# Reading the interface between a minibinder and a Streptomyces NIPSNAP protein

The target, a NIPSNAP protein from Streptomyces: MYLVHAHFRAHVPMAVPSAQFAELVLAQVRASGGVEHASAHFPLPRAPVIGFWLSAGTLREAETRARNLCERALETIDELSGWTLLRAEAPLLAPTALGRLGLPESAEPEHDDESPE

The starting design, a 70-residue minibinder: MTLEEFLSKLSPEQRESFYLQLEFAKDLGKIVDWETIEKYLIKERGYFPNLTDEEFEFLINYYKREIEKQ

The site centred on the target's β-strands, which presented nonpolar residues (Leu3, Val49, Trp53) beside polar ones (His5, His37, Ser39, His41). The binder's second helix lay across them, while its third helix and the following loop reached toward target Leu59, Leu92 and Leu93.

All structures and binding outcomes here were computed, not measured. Each mutant was made from, and compared with, the best design so far, called the parent. Mutations always refer to the binder.

## 1. Leu28Ile and Pro49Lys

Our calculations indicated that Leu28Ile with Pro49Lys was about neutral toward complex formation. Isoleucine, an isomer of leucine, still rested against target Trp53. In the loop, proline had touched target Leu98, whereas lysine only grazed target Arg100. Binder Asp27 gained a hydrogen bond to target Ser39, but with no net benefit the parent was kept.

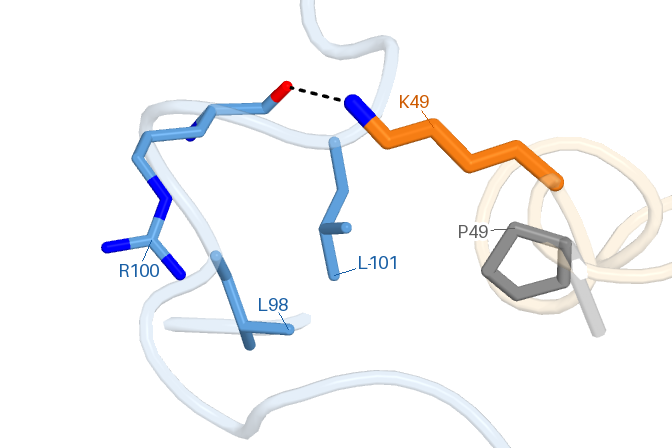
Pro49Lys near target Leu98, Arg100 and Leu101, with the old side chain gray, the new one orange and target residues blue. The close-ups each come from a single predicted structure, whose polar contacts are dashed; the text goes by what most predictions agree on, which may be fewer bonds.

## 2. Phe24Leu and Asp27Ile

Phe24Leu with Asp27Ile rendered the binder less potent in the prediction. From the second helix, Phe24 had covered target Leu3, His5, His41 and Gly51, while Asp27 had only skimmed the surface. The mutant could not be placed reliably and was dropped. Losing the broad ring was a plausible cause, though neither mutation was tested alone.

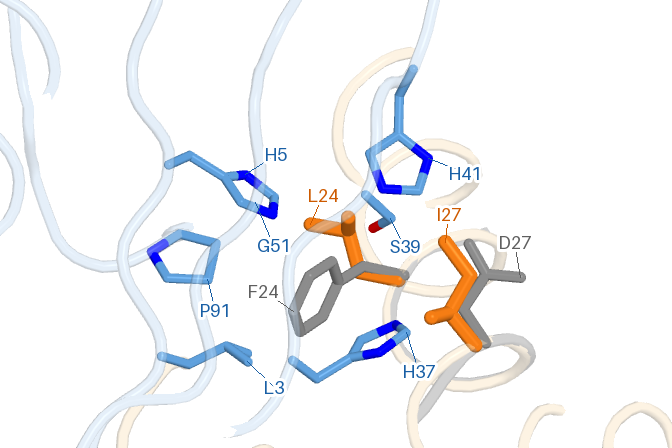
Phe24Leu and Asp27Ile laid onto the parent's pose, near target Leu3, His5, Ser39 and His41.

## 3. Glu44Met and Phe48Met

Carrying Glu44Met and Phe48Met, the modelled complex appeared far more stable, and this mutant became the parent. Glu44, in the third helix, had made no lasting contact, but methionine settled against target Tyr2, Leu59 and Leu92, a greasy patch that probably suited an uncharged chain. Position 48 lost its contact with target Leu93. Elsewhere, binder Asp27 gained a hydrogen bond to target His37, as did binder Gln14 and Lys43 to the backbone of target Leu93 and Met1, respectively.

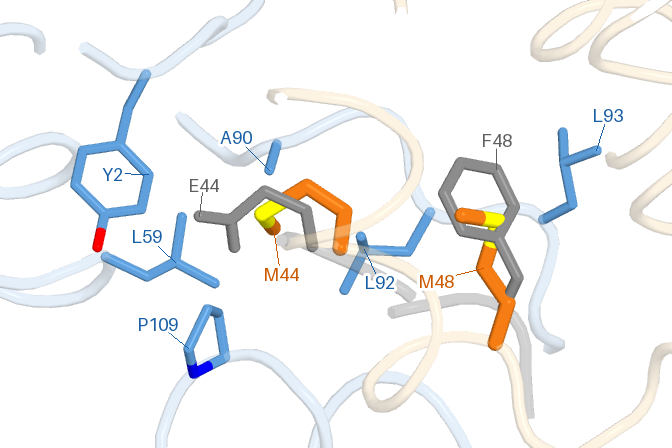
Glu44Met and Phe48Met near target Tyr2, Leu59, Leu92 and Leu93, with the old binder laid onto the new pose.

## 4. Lys43Leu and Tyr47Lys

For predicted binding, Lys43Leu with Tyr47Lys was strongly detrimental. Leucine stayed against target Tyr2 but could not replace lysine's hydrogen bond to the target Met1 backbone. Tyr47 had leaned on target Leu59 and Leu92, whereas Lys47 hardly reached the surface, and the binder shifted. Either loss may have mattered.

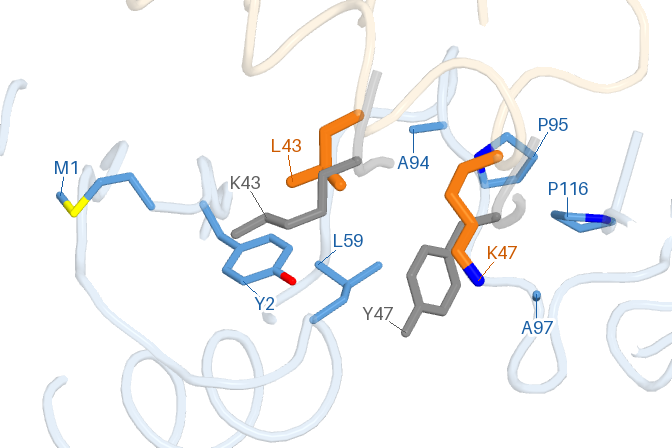
Lys43Leu and Tyr47Lys near target Met1, Tyr2, Leu59 and Ala94.

## 5. Gln21His

The outcome of Gln21His was a large loss of predicted binding. Both side chains reached from the second helix to target Leu3 and Pro91, so these contacts did not explain the result. The binder moved, perhaps because a rigid ring fitted poorly where flexible glutamine had sat.

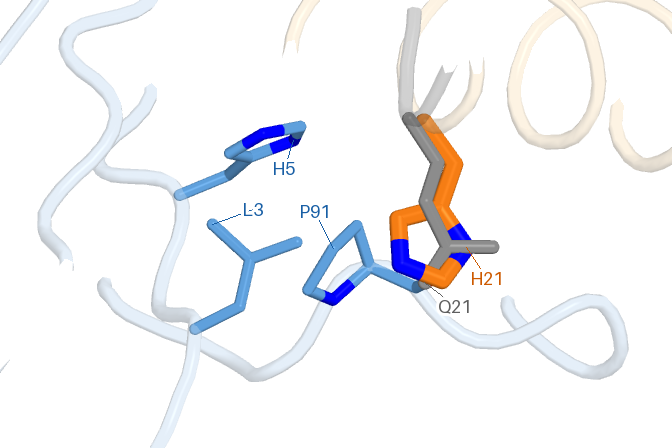
Gln21His beside target Leu3, His5 and Pro91.

## 6. Pro12Lys, Lys43Glu and Pro49Lys

In silico, Pro12Lys, Lys43Glu and Pro49Lys together left affinity essentially unaltered, and the parent stayed. Positions 12 and 49 had no persistent target contact before or after. Glu43 lost the hydrogen bond to target Met1 and only brushed target Tyr2. That bond therefore seemed dispensable, making Tyr47Lys the likelier problem in mutant 4.

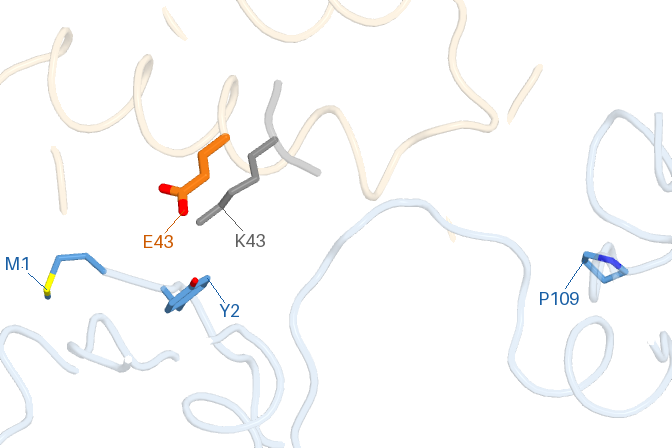
Lys43Glu near target Met1 and Tyr2.

## 7. Met44Gln and Met48Phe

Our calculations indicated that Met44Gln with Met48Phe strongly disfavored complex formation. Gln44 kept target Tyr2 and hydrogen-bonded to the target Leu3 backbone, but gave up target Leu59 and Leu92. Although Phe48 met target Leu92, the binder shifted, and its Gln14 and Phe18 lost target Leu93. The new contacts apparently did not repay these losses.

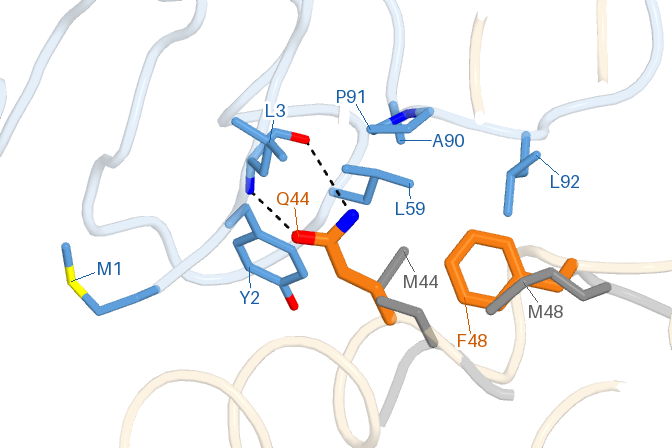
Met44Gln and Met48Phe near target Tyr2, Leu3, Leu59 and Leu92.

## 8. Met44Phe

Met44Phe rendered the binder far less potent in the model. The ring touched target Tyr2 but missed target Leu59 and Leu92, and binder Phe18, Gln21 and Asp27 also lost contacts. This single mutation suggested that hydrophobicity was not enough at position 44, where methionine's slender, flexible shape probably mattered too.

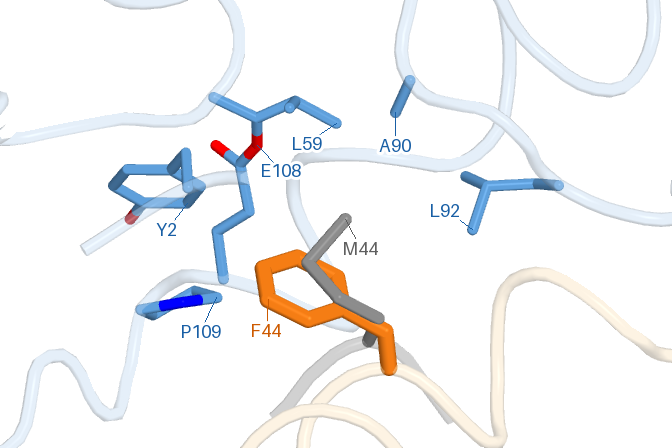
Met44Phe near target Tyr2, Leu59 and Leu92.

## 9. Tyr40Leu

Carrying Tyr40Leu, the modelled complex appeared far less stable than the parent's. Tyr40, in the third helix, had lain against target Tyr2, Leu3 and Trp53 and hydrogen-bonded to the Leu3 backbone. Leucine kept those neighbours and added target Met1, but could not form the bond. The binder shifted, gaining some contacts while its Phe18 left target Leu93 and its Tyr47 left target Leu92.

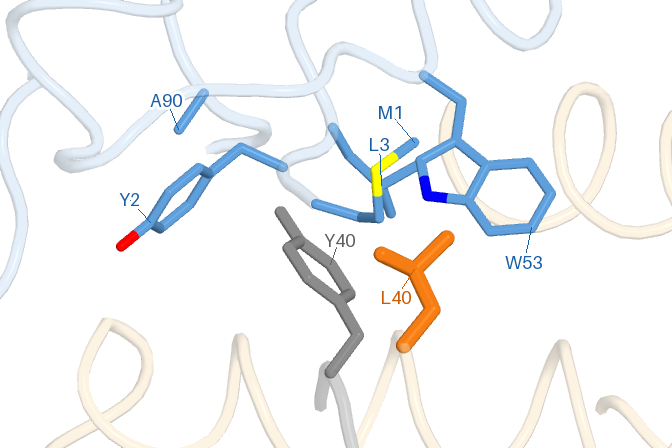
Tyr40Leu among target Met1, Tyr2, Leu3 and Trp53.

## 10. Tyr40Ile

For predicted binding, Tyr40Ile was beneficial, and it was carried forward. Isoleucine touched only target Met1 and Trp53. As the binder resettled, its Ser17 hydrogen-bonded to the target Leu92 backbone, and its Phe24 traded target His37 and Phe52 for His5. Isoleucine lacked tyrosine's hydrogen bond just as leucine had, so that loss alone could not explain mutant 9. Branching closer to the backbone may have allowed a better overall fit.

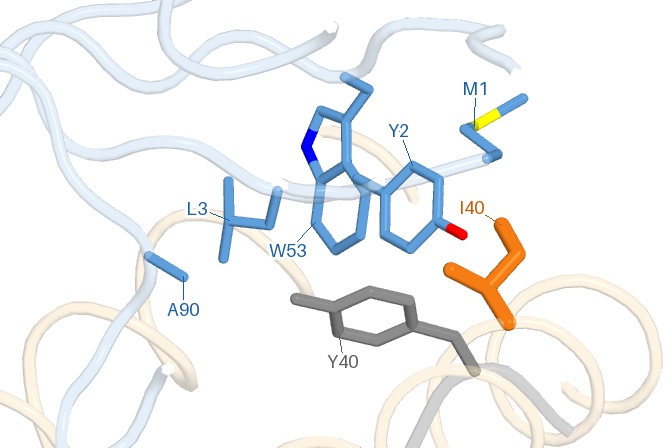
Tyr40Ile among target Met1, Tyr2, Leu3 and Trp53.

## 11. Leu20Val and Leu59Tyr

The outcome of Leu20Val with Leu59Tyr was a large loss of computed binding. Val20 kept target Pro43 and Val49 and added His5 and His41, while binder Tyr59, in the fourth helix, firmed up a marginal contact with target Leu93. However, the binder shifted, and its Phe24 lost target His5, Ala40 and Val49. That disturbance may have outweighed the local gains.

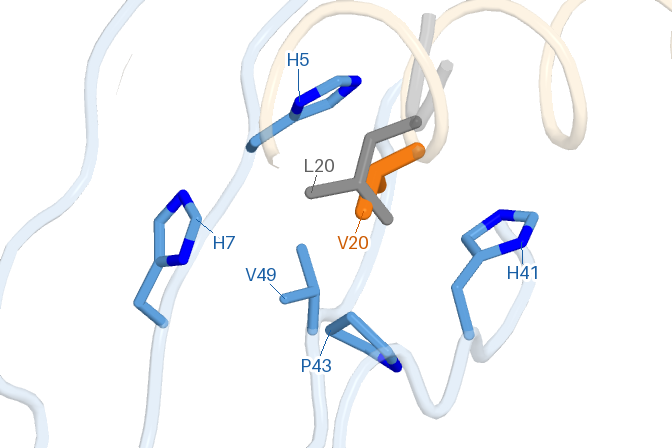
Leu20Val near target His5, His41, Pro43 and Val49.

## 12. Leu10Tyr, Leu28Phe and Tyr47Glu

In silico, Leu10Tyr, Leu28Phe and Tyr47Glu together raised affinity, giving a new parent. Position 10 still made no stable contact. Phe28 kept leucine's partners, target His37 and Trp53, and extended to target Met1 and Glu36. Glu47 stayed against target Tyr2 and Leu59, adding hydrogen bonds to the former and to the latter's backbone. Broader packing, the new bonds or both could have helped.

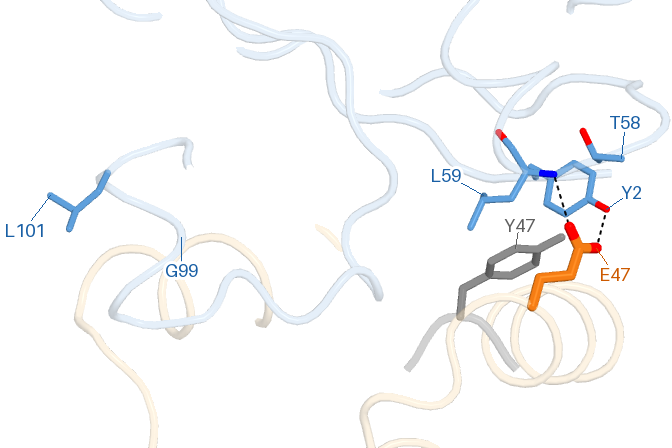
Tyr47Glu near target Tyr2, Thr58 and Leu59.

## 13. Phe28Leu

Our calculations indicated that Phe28Leu strongly disfavored complex formation. Leucine retained target His37 and Trp53 but fell short of Met1 and Glu36, and binder Ala25 also lost target Trp53. This reversion isolated position 28 and supported the larger aromatic side chain as a contributor to the preceding gain.

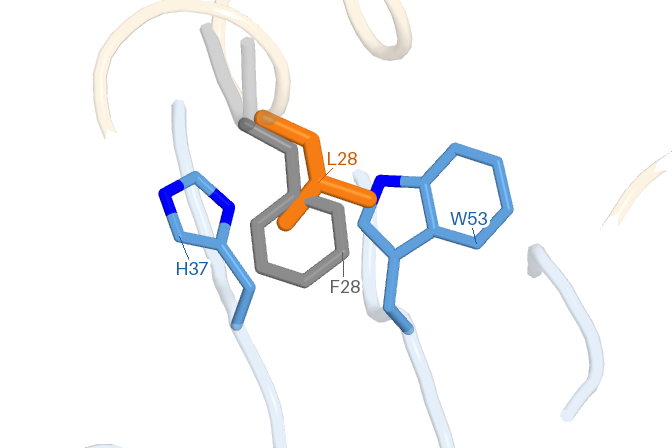
Phe28Leu beside target His37 and Trp53, with the old binder laid onto the new pose.

## 14. Phe28Leu and Met44Asn

Phe28Leu with Met44Asn rendered the binder far less potent in the prediction, which yielded no trustworthy binding geometry. In the parent, Met44 had nestled among target Tyr2, Leu3, Leu59 and Pro91. Short, polar asparagine probably suited that patch poorly, but its share was unclear because Phe28Leu alone had been so costly.

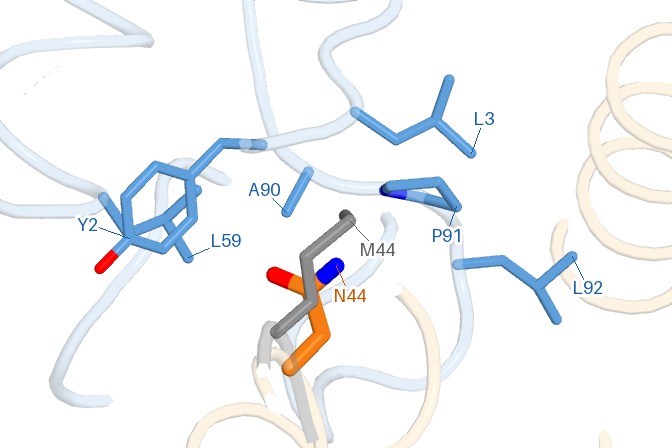
Met44Asn near target Tyr2, Leu3, Leu59 and Pro91.

## 15. Asp27Ala and Ile31Leu

Carrying Asp27Ala and Ile31Leu, the modelled complex appeared far less stable, and its arrangement was uncertain. Asp27 had hydrogen-bonded to target Ser39 and His41, and Ile31 had rested on target His37. Alanine's methyl group could not make those bonds, a likely explanation, although the altered shape at position 31 may have contributed.

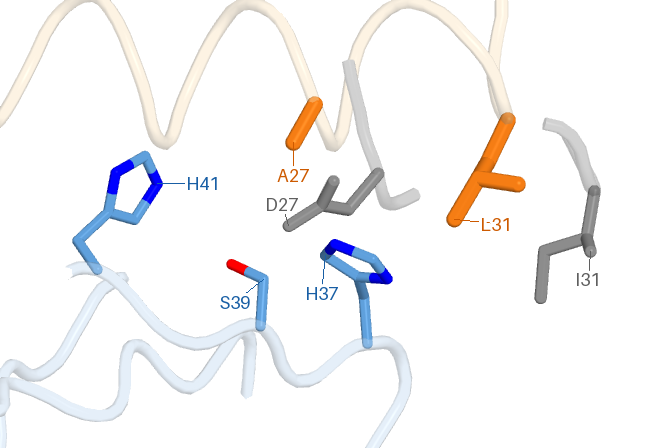
Asp27Ala and Ile31Leu near target His37, Ser39 and His41.

## 16. Phe24Tyr, Ile40Lys and Glu47Phe

For predicted binding, combining Phe24Tyr, Ile40Lys and Glu47Phe was strongly detrimental, leaving no dependable placement. Each mutation had a possible cost. Tyr24 added a hydroxyl where phenylalanine had lain closely over the strands around target Ala40 and Gly51. Lys40 put a charge where isoleucine had met target Met1 and Trp53, and Phe47 could not reproduce glutamate's hydrogen bonds.

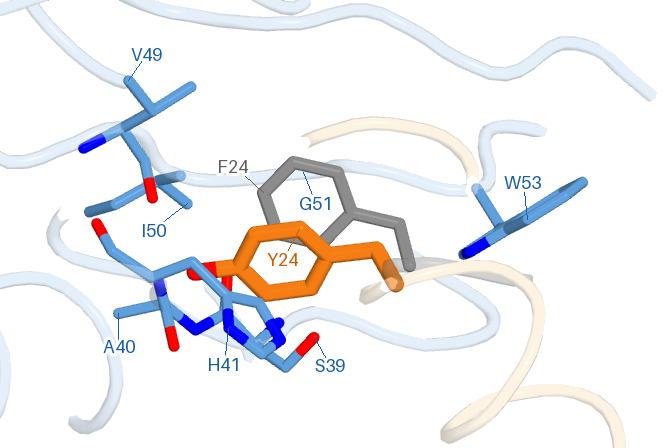
Phe24Tyr laid onto the parent's pose, near target Ser39, Ala40, His41, Val49 and Gly51.

## 17. Gln14Tyr and Phe28Leu

The outcome of Gln14Tyr with Phe28Leu was a loss of predicted binding. Position 14, early in the second helix, exchanged a hydrogen bond to the target Pro95 backbone for contact with target Leu92. Leu28 again missed target Met1 and Glu36. The drop was milder than with Phe28Leu alone, so tyrosine may have compensated in part.

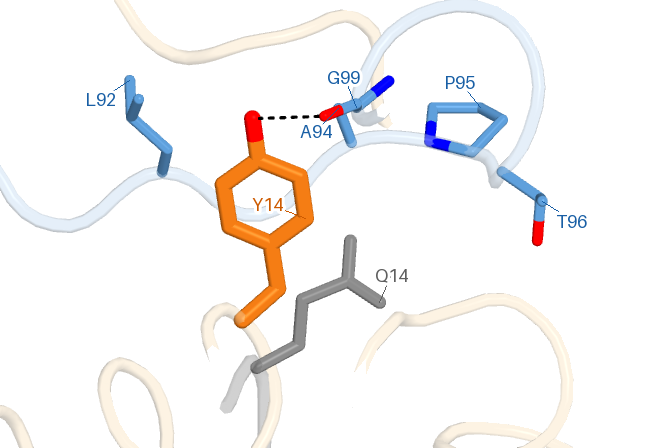
Gln14Tyr near target Leu92, Ala94 and Pro95.

## 18. Gln21Arg and Phe28Tyr

In silico, Gln21Arg with Phe28Tyr lowered affinity. Arg21 gained a hydrogen bond to the target Pro91 backbone but left target Leu92, and Tyr28 lost target Glu36. Farther away, binder Glu47 lost its hydrogen bonds to target Tyr2 and Leu59, so some of the cost may have been indirect.

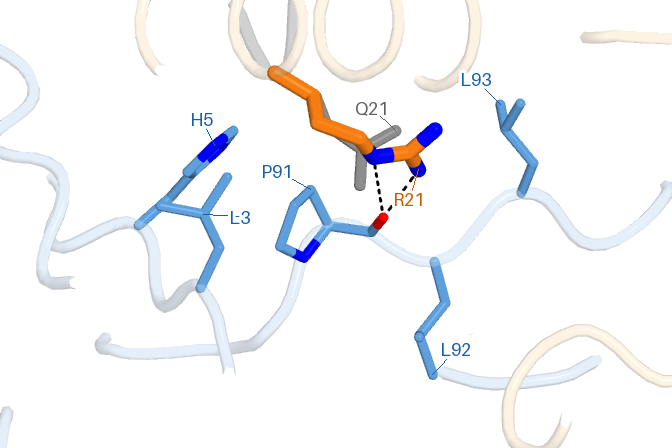
Gln21Arg near target Leu3, Pro91 and Leu92.

## 19. Glu47Tyr and Met48Gln

Our calculations indicated that Glu47Tyr with Met48Gln favored complex formation, and both were retained. Tyrosine preserved the hydrogen bonds to target Tyr2 and the Leu59 backbone while also reaching target Leu92. Position 48 moved from target Leu59 to Leu92, where glutamine hydrogen-bonded to the target Leu93 backbone. Both residues combined packing with polar bonding, and their effects were not separated.

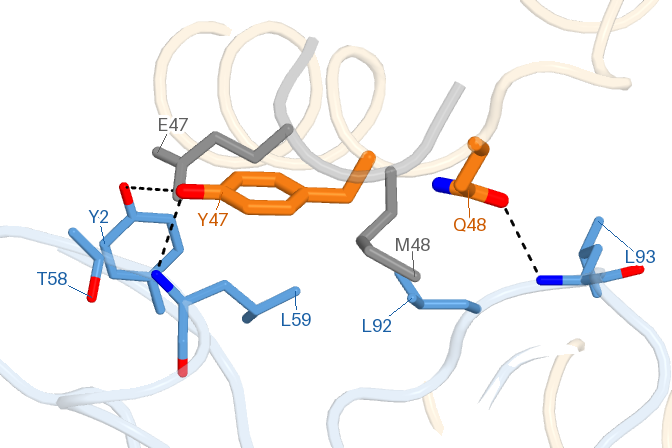
Glu47Tyr and Met48Gln near target Tyr2, Leu59, Leu92 and Leu93.

## What this target wants from a binder

Mutant 19 was the best design overall, with a confidently modelled interface and far better predicted binding than the start. Its net mutations were Leu10Tyr, Leu28Phe, Tyr40Ile, Glu44Met and Phe48Gln.

Its sequence: MTLEEFLSKYSPEQRESFYLQLEFAKDFGKIVDWETIEKILIKMRGYQPNLTDEEFEFLINYYKREIEKQ

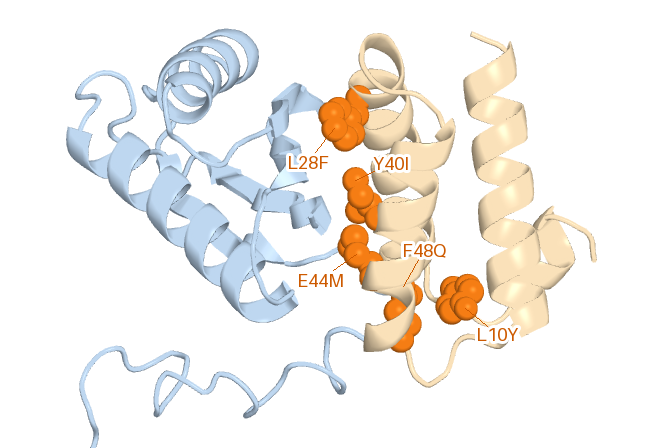
The final complex, with the target pale blue, the binder pale orange and side chains that differ from the start as orange spheres.

Along the binder's second helix, the predictions favored Phe24 spread over the target's strands and Phe28 spanning target Met1, His37 and Trp53. Around them, the best design kept nonpolar Leu20 and Ile31, flexible Gln21, and Asp27 as a hydrogen-bond partner for target Ser39 and His41.

In the binder's third helix and following loop, they favored β-branched Ile40 against target Met1 and Trp53, and flexible, nonpolar Met44 against target Tyr2, Leu3 and Pro91. Binder Tyr47 and Gln48 supplied both packing on target Leu92 and hydrogen bonds to the target backbone.

Single mutations gave the clearest guidance on what to avoid in the binder: histidine at 21, leucine at 28 or 40, and phenylalanine at 44. Combined mutations argued more tentatively against polar residues at 44, lysine at 47, and replacing Phe24 or Asp27, while positions 12, 43 and 49 appeared more tolerant. Throughout, the predictions seemed to reward side chains whose shape suited the whole interface more than those that simply added local contacts.